# A minibinder against a Bacteroidota response regulator receiver protein

A leucine at the end of a glycine-rich loop marks this site on the target, a response regulator receiver protein from Bacteroidota. The starting design, a 65-residue minibinder, sets its first two helices against that loop and the target helix that follows it. All structures and outcomes here are predictions from a structural model, plausible but unverified by experiment.

Target sequence: MKEVSILYICRNADIVDTMVRVINKTENWKGVGVQTDDQAMEIFSENNFDIILLGSGIEDASEKRLRSYFTSRCEDVIVIQHYGGGSGLLQTEILQALSQKE

Starting design: PTFREMILELAERDFEDYFEWYKERGEYSNEEILEMFMDLFRERIPGFSEKTVKKFREVLKKKIN

Folding the sequences together gives this model.
């Protein structure tokens, strides 16, 4: 079964913990979460990710910096802005993004 | 299952988490939470006919009763 690596980024630690748990409900999905731009860039440079999710509350400048960092190093990575209260459509949007890489 | 069926199955799981989140807050009725989720689904998940979206809504509605 193919493993899918997913990075979730959000300033709120409780939201990060919750979203990572939701992501990991799917057997072959491996979610990890970080809060800061520096943490995100560090973990990305040390690992391979298929999908990156930007939580609400990420500043416009940070979003631009992070997107530039990720896409310059991995052309195929998919970066998604996650919206909505609570978990929203987290799992659904991940599956949809995976279909776009085919 | 088909890709479209897998999408609807995951959206159903997302609804369960979404519903519990808003139900705990007590600010919205069950029907209001359903409509909020369906608005989000229509906005974010393309590729489904109105007929299919209406059927999906009825599946979710049964879960809140």
């Amino acid at each position: 079964m193919k493993e899918v690596s997913i990075l979730y980024i959000c300033r709120n630690a409780d939201i990060v913990d919750t979203m990572v748990r939701v992501i990991n409900k799917t057997e072959n999905w491996k979610g990890v979460g970080v809060q800061t731009d520096d943490q995100a860039m560090e973990i990305f440079s040390e690992n391979n990710f298929d999908i990156i999710l930007l939580g609400s509350g990420i500043e416009d400048a940070s979003e631009k910096r992070l997107r530039s960092y990720f896409t310059s190093r991995c052309e195929d990575v998919i970066v998604i802005q996650h919206y909505g209260g609570g978990s929203g459509l987290l799992q659904t949007e991940i599956l949809q993004a995976l279909s776009q890489k085919e | 299952p088909t890709f479209r069926e897998m999408i609807l199955e995951l959206a159903e799981r997302d609804f369960e988490d979404y519903f519990e989140w808003y139900k705990e807050r007590g600010e919205y009725s069950n029907e209001e939470i359903l409509e909020m989720f369906m608005d989000l689904f229509r906005e974010r998940i393309p590729g489904f006919s109105e007929k299919t979206v209406k059927k999906f809504r009825e599946v979710l509605k049964k879960k809140i009763n």

Every change is made to the binder, and each design is built on the running best, initially the starting design.

## Around the glycine-rich loop

L40E replaces the binder's Leu40, which sits on helix 2 and rests against target Gly88 and Leu89. Compared with the running best, it is predicted to reduce affinity. The glutamate only grazes Leu89, and although binder Asp14 and Tyr22 gain contacts with the loop, these do not make up the difference. A charge is probably a poor match for this nonpolar patch.

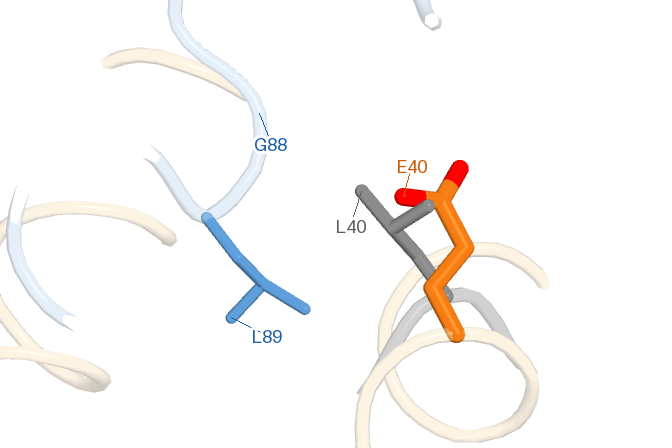
L40E beside target Gly88 and Leu89, with the old side chain in gray, the new one in orange and target residues in blue. Throughout, dashed lines are the polar contacts of just the one model drawn; the text follows the consensus of the predictions, so the two can differ.

D17L/R44H alters two charged binder residues. Asp17, on helix 1, forms a salt bridge with target Lys25. Arg44, on helix 2, forms one with target Glu93, hydrogen bonds to the Gln81 backbone and lies against Tyr83 and Leu89. Benchmarked against the running best, the variant ranks lower for predicted binding. The model cannot place it reliably on the target. Losing the salt bridges is a plausible cause, but the effects of the two changes cannot be separated.

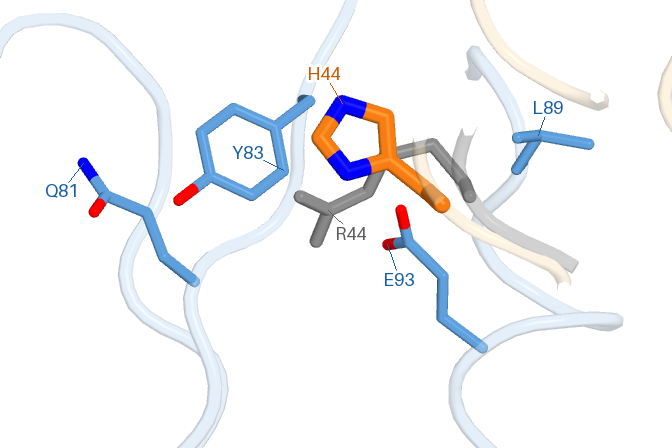
R44H with target Gln81, Tyr83, Leu89 and Glu93.

Y18L exchanges a helix 1 tyrosine that covers target Gly88. In this variant, the binder's modelled hold on the target is weaker. The leucine just brushes target Gly85, Ser87 and Gly88, while binder Asp14 picks up contact with Gly88. Glycines leave the backbone exposed, and a flat ring likely covers it better than a shorter, branched side chain.

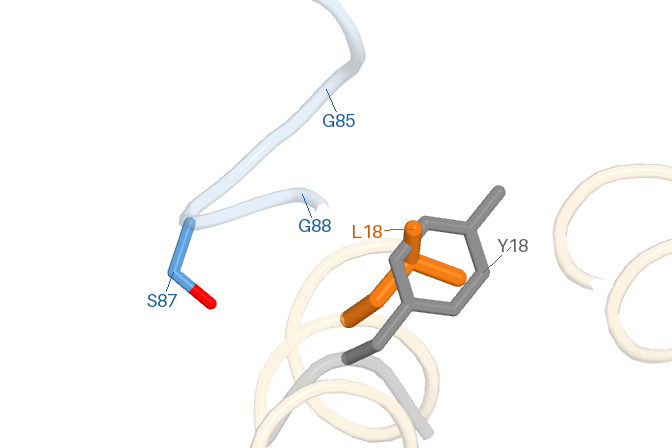
Y18L with target Gly85, Ser87 and Gly88.

F37M changes a helix 2 phenylalanine that presses against target Leu89. Judged against the running best, it confers diminished binding in the model. The methionine finds no lasting contact with the target. Binder Phe15 now reaches Leu89, but binder Arg44 loses it and Tyr18 comes off target Gly88. The rigid ring may help organize the pocket around Leu89 in a way that a flexible chain cannot.

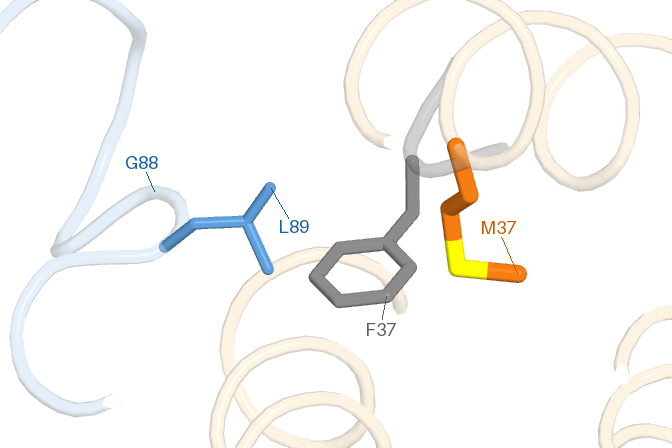
F37M with target Gly88 and Leu89.

A11L/F37L replaces the same ring beside target Leu89, along with binder Ala11, a helix 1 residue that touches target Thr92 and hydrogen bonds to it through its own backbone. From the prediction, it seems that this variant binds far less strongly than the running best. No dependable bound arrangement emerges. Leucine may be too bulky for the close approach at position 11, although the loss of Phe37 could also contribute.

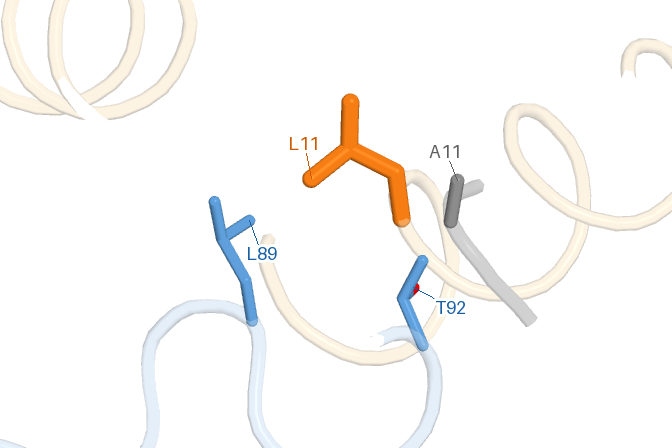
A11L with target Leu89 and Thr92.

## Along the target helix

D14P replaces binder Asp14, on helix 1, which touches target Leu89 and Gln91 and hydrogen bonds to both the backbone and side chains of Gln91 and Thr92. Compared with the running best, the change is predicted to reduce affinity sharply, and the binder's placement becomes uncertain. Aspartate appears to cap the start of the target helix, where backbone amides need partners. Proline cannot supply those side-chain bonds and probably distorts the binder's own helix too.

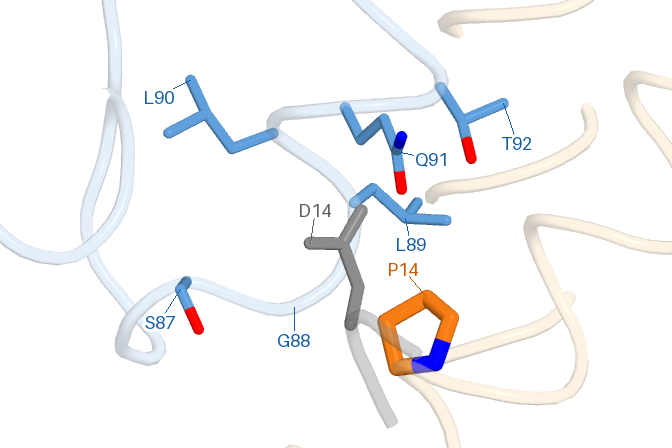
D14P with target Ser87, Gly88, Leu89, Leu90, Gln91 and Thr92.

I7L reshapes a helix 1 side chain that lies against target Thr92, Leu95 and Gln96. Benchmarked against the running best, still the starting design, the variant ranks higher for predicted binding. The leucine keeps Leu95 and Gln96 but shows no packing against Thr92 here, so the contacts do not explain the gain. Leucine's greater preference for helices may help. I7L is carried forward.

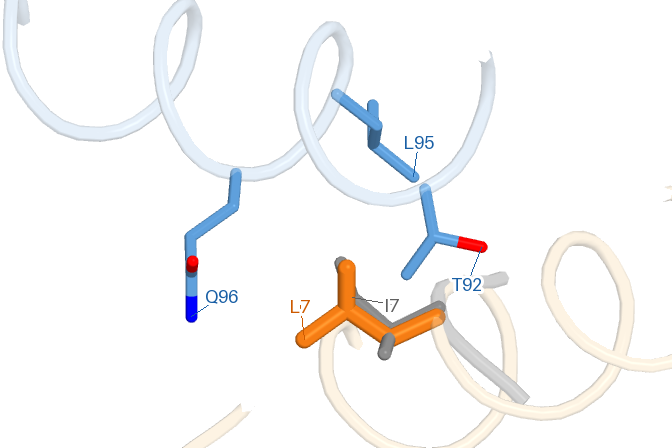
I7L with target Thr92, Leu95 and Gln96.

R44Y puts a ring in place of the binder arginine that pairs with target Glu93 and reaches Gln81, Tyr83 and Leu89. In this variant, the binder's computed hold is far weaker. The tyrosine retains only Tyr83. Binder Leu40 also loses target Gly88 and Leu89, and binder Leu10 loses a contact with Thr92. A stiff, neutral ring likely both forfeits the charge pairing and disturbs how helix 2 sits.

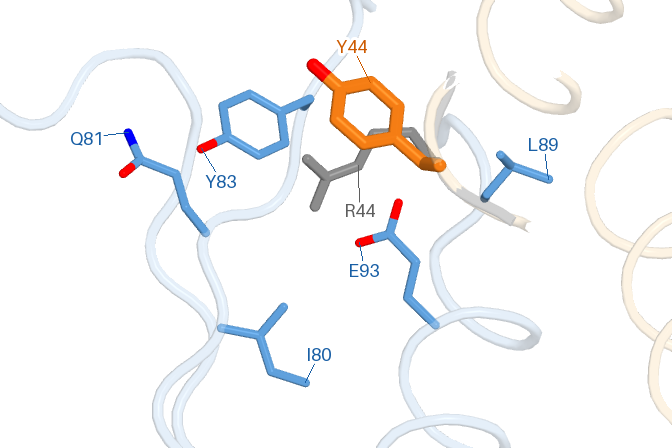
R44Y with target Ile80, Gln81, Tyr83, Leu89 and Glu93.

## The loop and its flanks

M6V/Y22Q alters both ends of helix 1, where binder Met6 skims target Leu95 and binder Tyr22 leans on target Gly85. Judged against the running best, the pair confers no appreciable change in predicted binding and is not kept. The valine also skims Leu95, the glutamine has no persistent target contact, and binder Trp21 takes up Gly85. That replacement contact may offset the missing tyrosine.

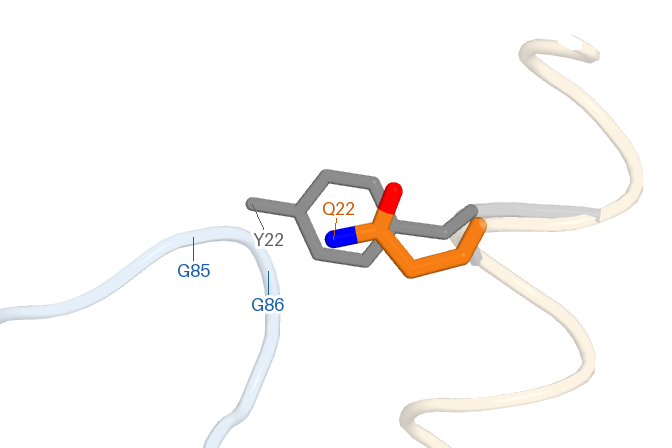
Y22Q with target Gly85 and Gly86.

L40A shortens the binder leucine over target Gly88 and Leu89. In the model, this variant seems to bind less strongly than the running best. Alanine scarcely reaches Leu89, and binder Phe41 and Leu10 lose target Leu89 and Thr92, respectively. Binder Asp14 and Tyr22 gain the same loop contacts as with L40E. Both results suggest a need for nonpolar bulk here, since removing it is costly even without adding a charge.

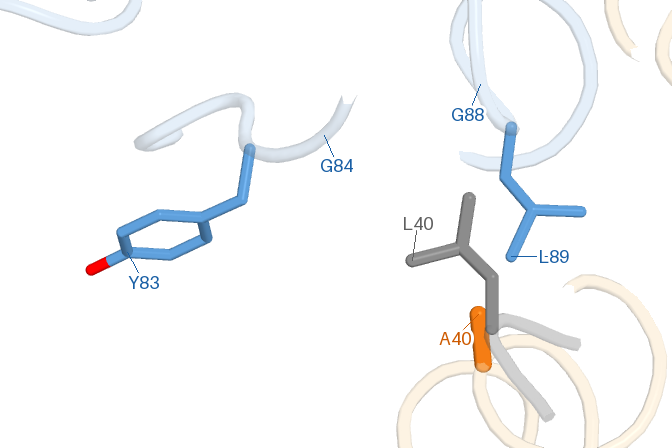
L40A with target Tyr83, Gly84, Gly88 and Leu89.

R44I swaps the binder arginine beside target Gln81, Tyr83, Leu89 and Glu93 for a branched hydrocarbon. Compared with the running best, it is predicted to reduce affinity. Isoleucine touches Leu89 and Glu93, but the salt bridge, the bond to the Gln81 backbone and the Tyr83 contact are gone. Nonpolar packing alone apparently cannot replace arginine's reach and charge.

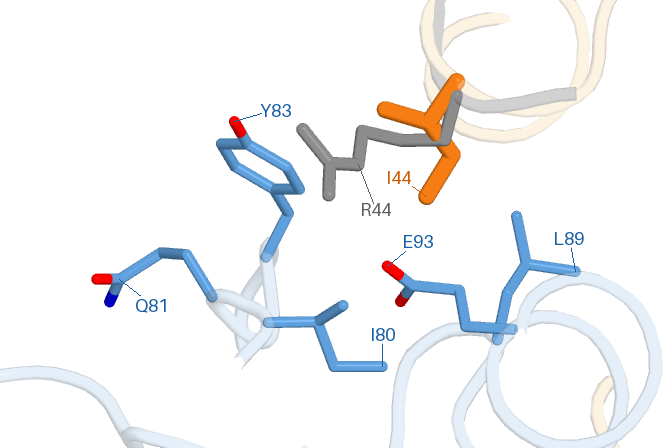
R44I with target Ile80, Gln81, Tyr83, Leu89 and Glu93.

Y18T/R44V shrinks both the binder ring over target Gly88 and the arginine paired with target Glu93. Benchmarked against the running best, the variant ranks far lower for computed binding. The model settles on no trustworthy complex from which to read contacts. The result agrees with the earlier single changes at these positions, though each one's share is unknown.

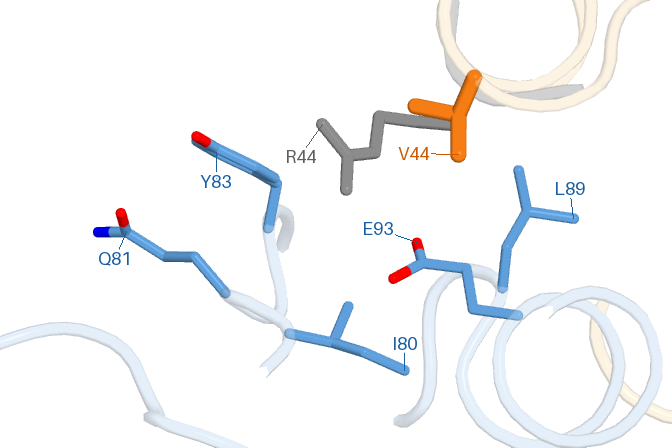
R44V with target Ile80, Gln81, Tyr83, Leu89 and Glu93.

## Binder helix 2 and its neighboring loops

I45F enlarges a residue in the loop after helix 2 that, in the running best, rests only on target Thr92. In this variant, the binder's predicted hold is stronger. The phenylalanine spreads across target Leu89, Thr92, Glu93 and Gln96. Binder Leu40 gains target Gly84, while binder Arg44 gives up its packing against Glu93. The ring probably covers surface that isoleucine leaves open. I45F joins I7L in the running best.

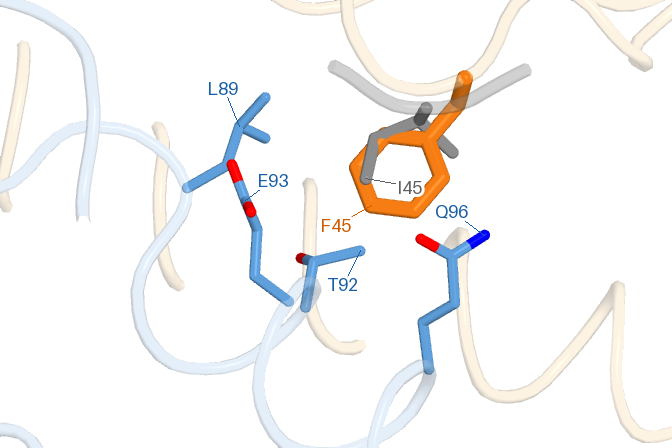
I45F with target Leu89, Thr92, Glu93 and Gln96.

L40V/F41K changes neighbors on helix 2: binder Leu40 contacts target Gly84, Gly88 and Leu89, and binder Phe41 also meets Leu89. Judged against the running best, the pair confers greatly diminished binding in the model, with no reliable placement on the target. Lysine would bring a charge into the nonpolar pocket and valine would shorten its wall, so either or both could be responsible.

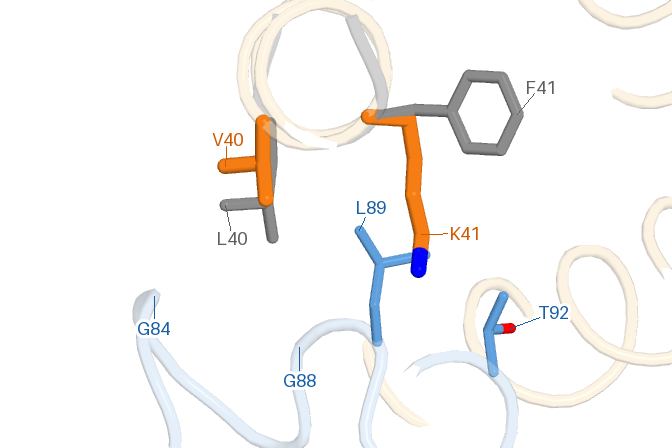
L40V/F41K laid onto the earlier design's pose, with target Gly84, Gly88, Leu89 and Thr92.

S29T adds a methyl group in the loop between binder helices 1 and 2, where the serine makes no sustained contact with the target. This variant is expected to bind about as strongly as the running best. Threonine likewise stays clear of the target, which probably accounts for the neutral result. The serine is retained.

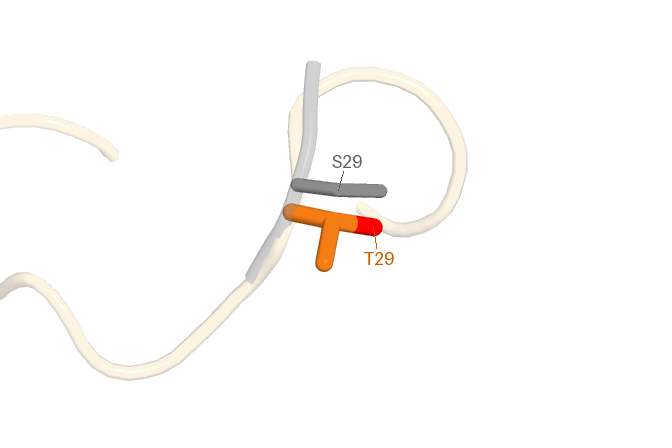
S29T, with no target residue near enough to be drawn.

D17S/F45W replaces binder Asp17, which pairs with target Lys25 and now touches Val22, and binder Phe45, which spans target Leu89, Thr92, Glu93 and Gln96. Compared with the running best, the pair is predicted to reduce affinity. Serine keeps Val22 but loses the salt bridge. Tryptophan hydrogen bonds to Thr92 and keeps Gln96, but leaves Leu89 and Glu93. Binder Ala11 and Asp14 lose hydrogen bonds to Thr92, and binder Leu7 loses target Leu95. The larger ring may nudge helix 1 aside, though the missing charge could matter as much.

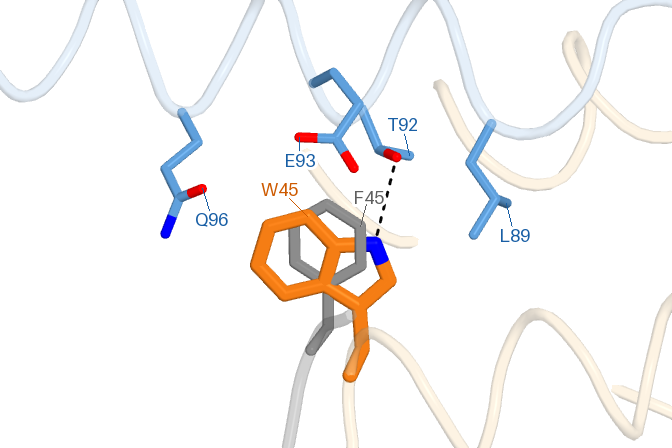
F45W with target Leu89, Thr92, Glu93 and Gln96.

## The contact face of binder helix 1

W21Y changes a binder tryptophan that bridges target Thr18, on a helix, and Gly86, in the loop. Benchmarked against the running best, the variant ranks lower for predicted binding. Tyrosine keeps Gly86 but misses Thr18. Binder Tyr18 also loses its backbone hydrogen bond to target Ser87, and binder Leu40 loses target Gly84. The broader indole is likely needed to span helix and loop together.

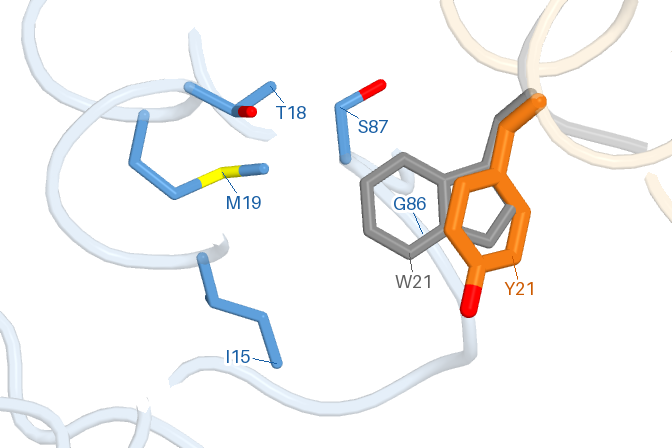
W21Y with target Ile15, Thr18, Met19, Gly86 and Ser87.

L10M/V59T alters binder Leu10, which lies against target Gln91, Thr92 and Leu95, and binder Val59, on helix 3, which has no regular contact with the target. In this variant, the binder's modelled hold is stronger. Methionine meets the same target residues and threonine remains off the interface, so the contacts offer no explanation. A flexible methionine might fit more closely, but neither change is tested alone. Both are carried forward.

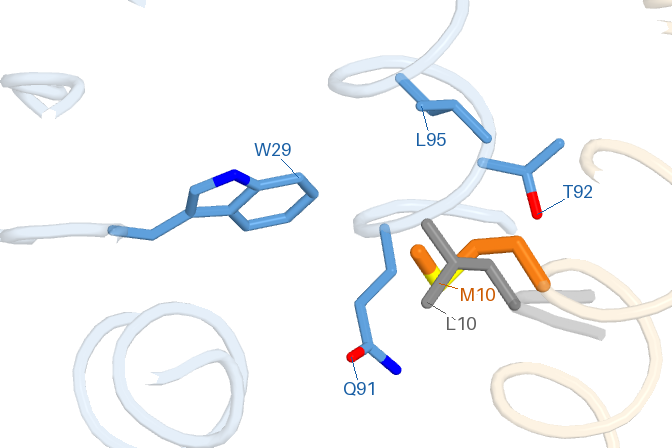
L10M with target Trp29, Gln91, Thr92 and Leu95.

## The interface as a whole

The best design overall carries I7L/L10M/I45F/V59T. It ranks far above the starting design for predicted binding, and its interface is modelled with confidence.

Final design: PTFREMLLEMAERDFEDYFEWYKERGEYSNEEILEMFMDLFRERFPGFSEKTVKKFRETLKKKIN

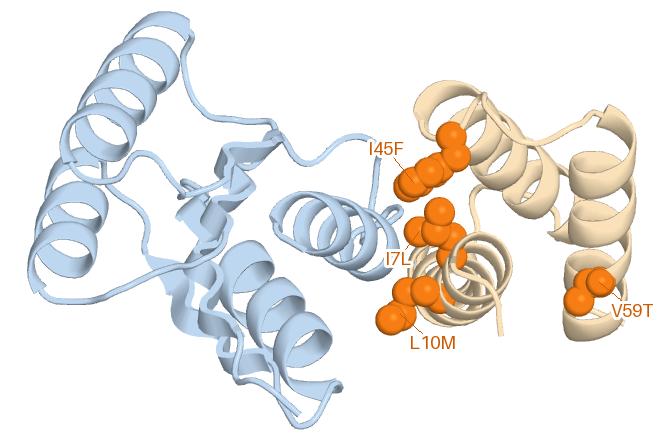
The final complex, with the target in pale blue, the binder in pale orange and the side chains changed by I7L/L10M/I45F/V59T as orange spheres.

The predictions favor a nonpolar pocket around target Leu89, built from binder Phe37, Leu40, Phe41 and Phe45, with the last extending onto the target helix. Along that helix, they favor nonpolar side chains facing target Leu95: leucine over isoleucine at binder position 7, alongside the unvaried Phe3 and a Met10 whose benefit is seen only together with Thr59. Over the glycine-rich loop they favor broad rings, binder Tyr18 and Trp21.

The preferred polar anchors are binder Asp14 at the start of the target helix and binder Arg44 opposite target Glu93. A small residue at binder position 11 and an acid at 17, facing target Lys25, also look worth keeping, though that evidence comes from paired changes. Binder positions 6, 22 and 29 appear tolerant of the changes tried. The predictions argue against adding charge or removing bulk around target Leu89, shrinking the rings at binder positions 18 and 21, placing proline at 14 and giving up the arginine at 44.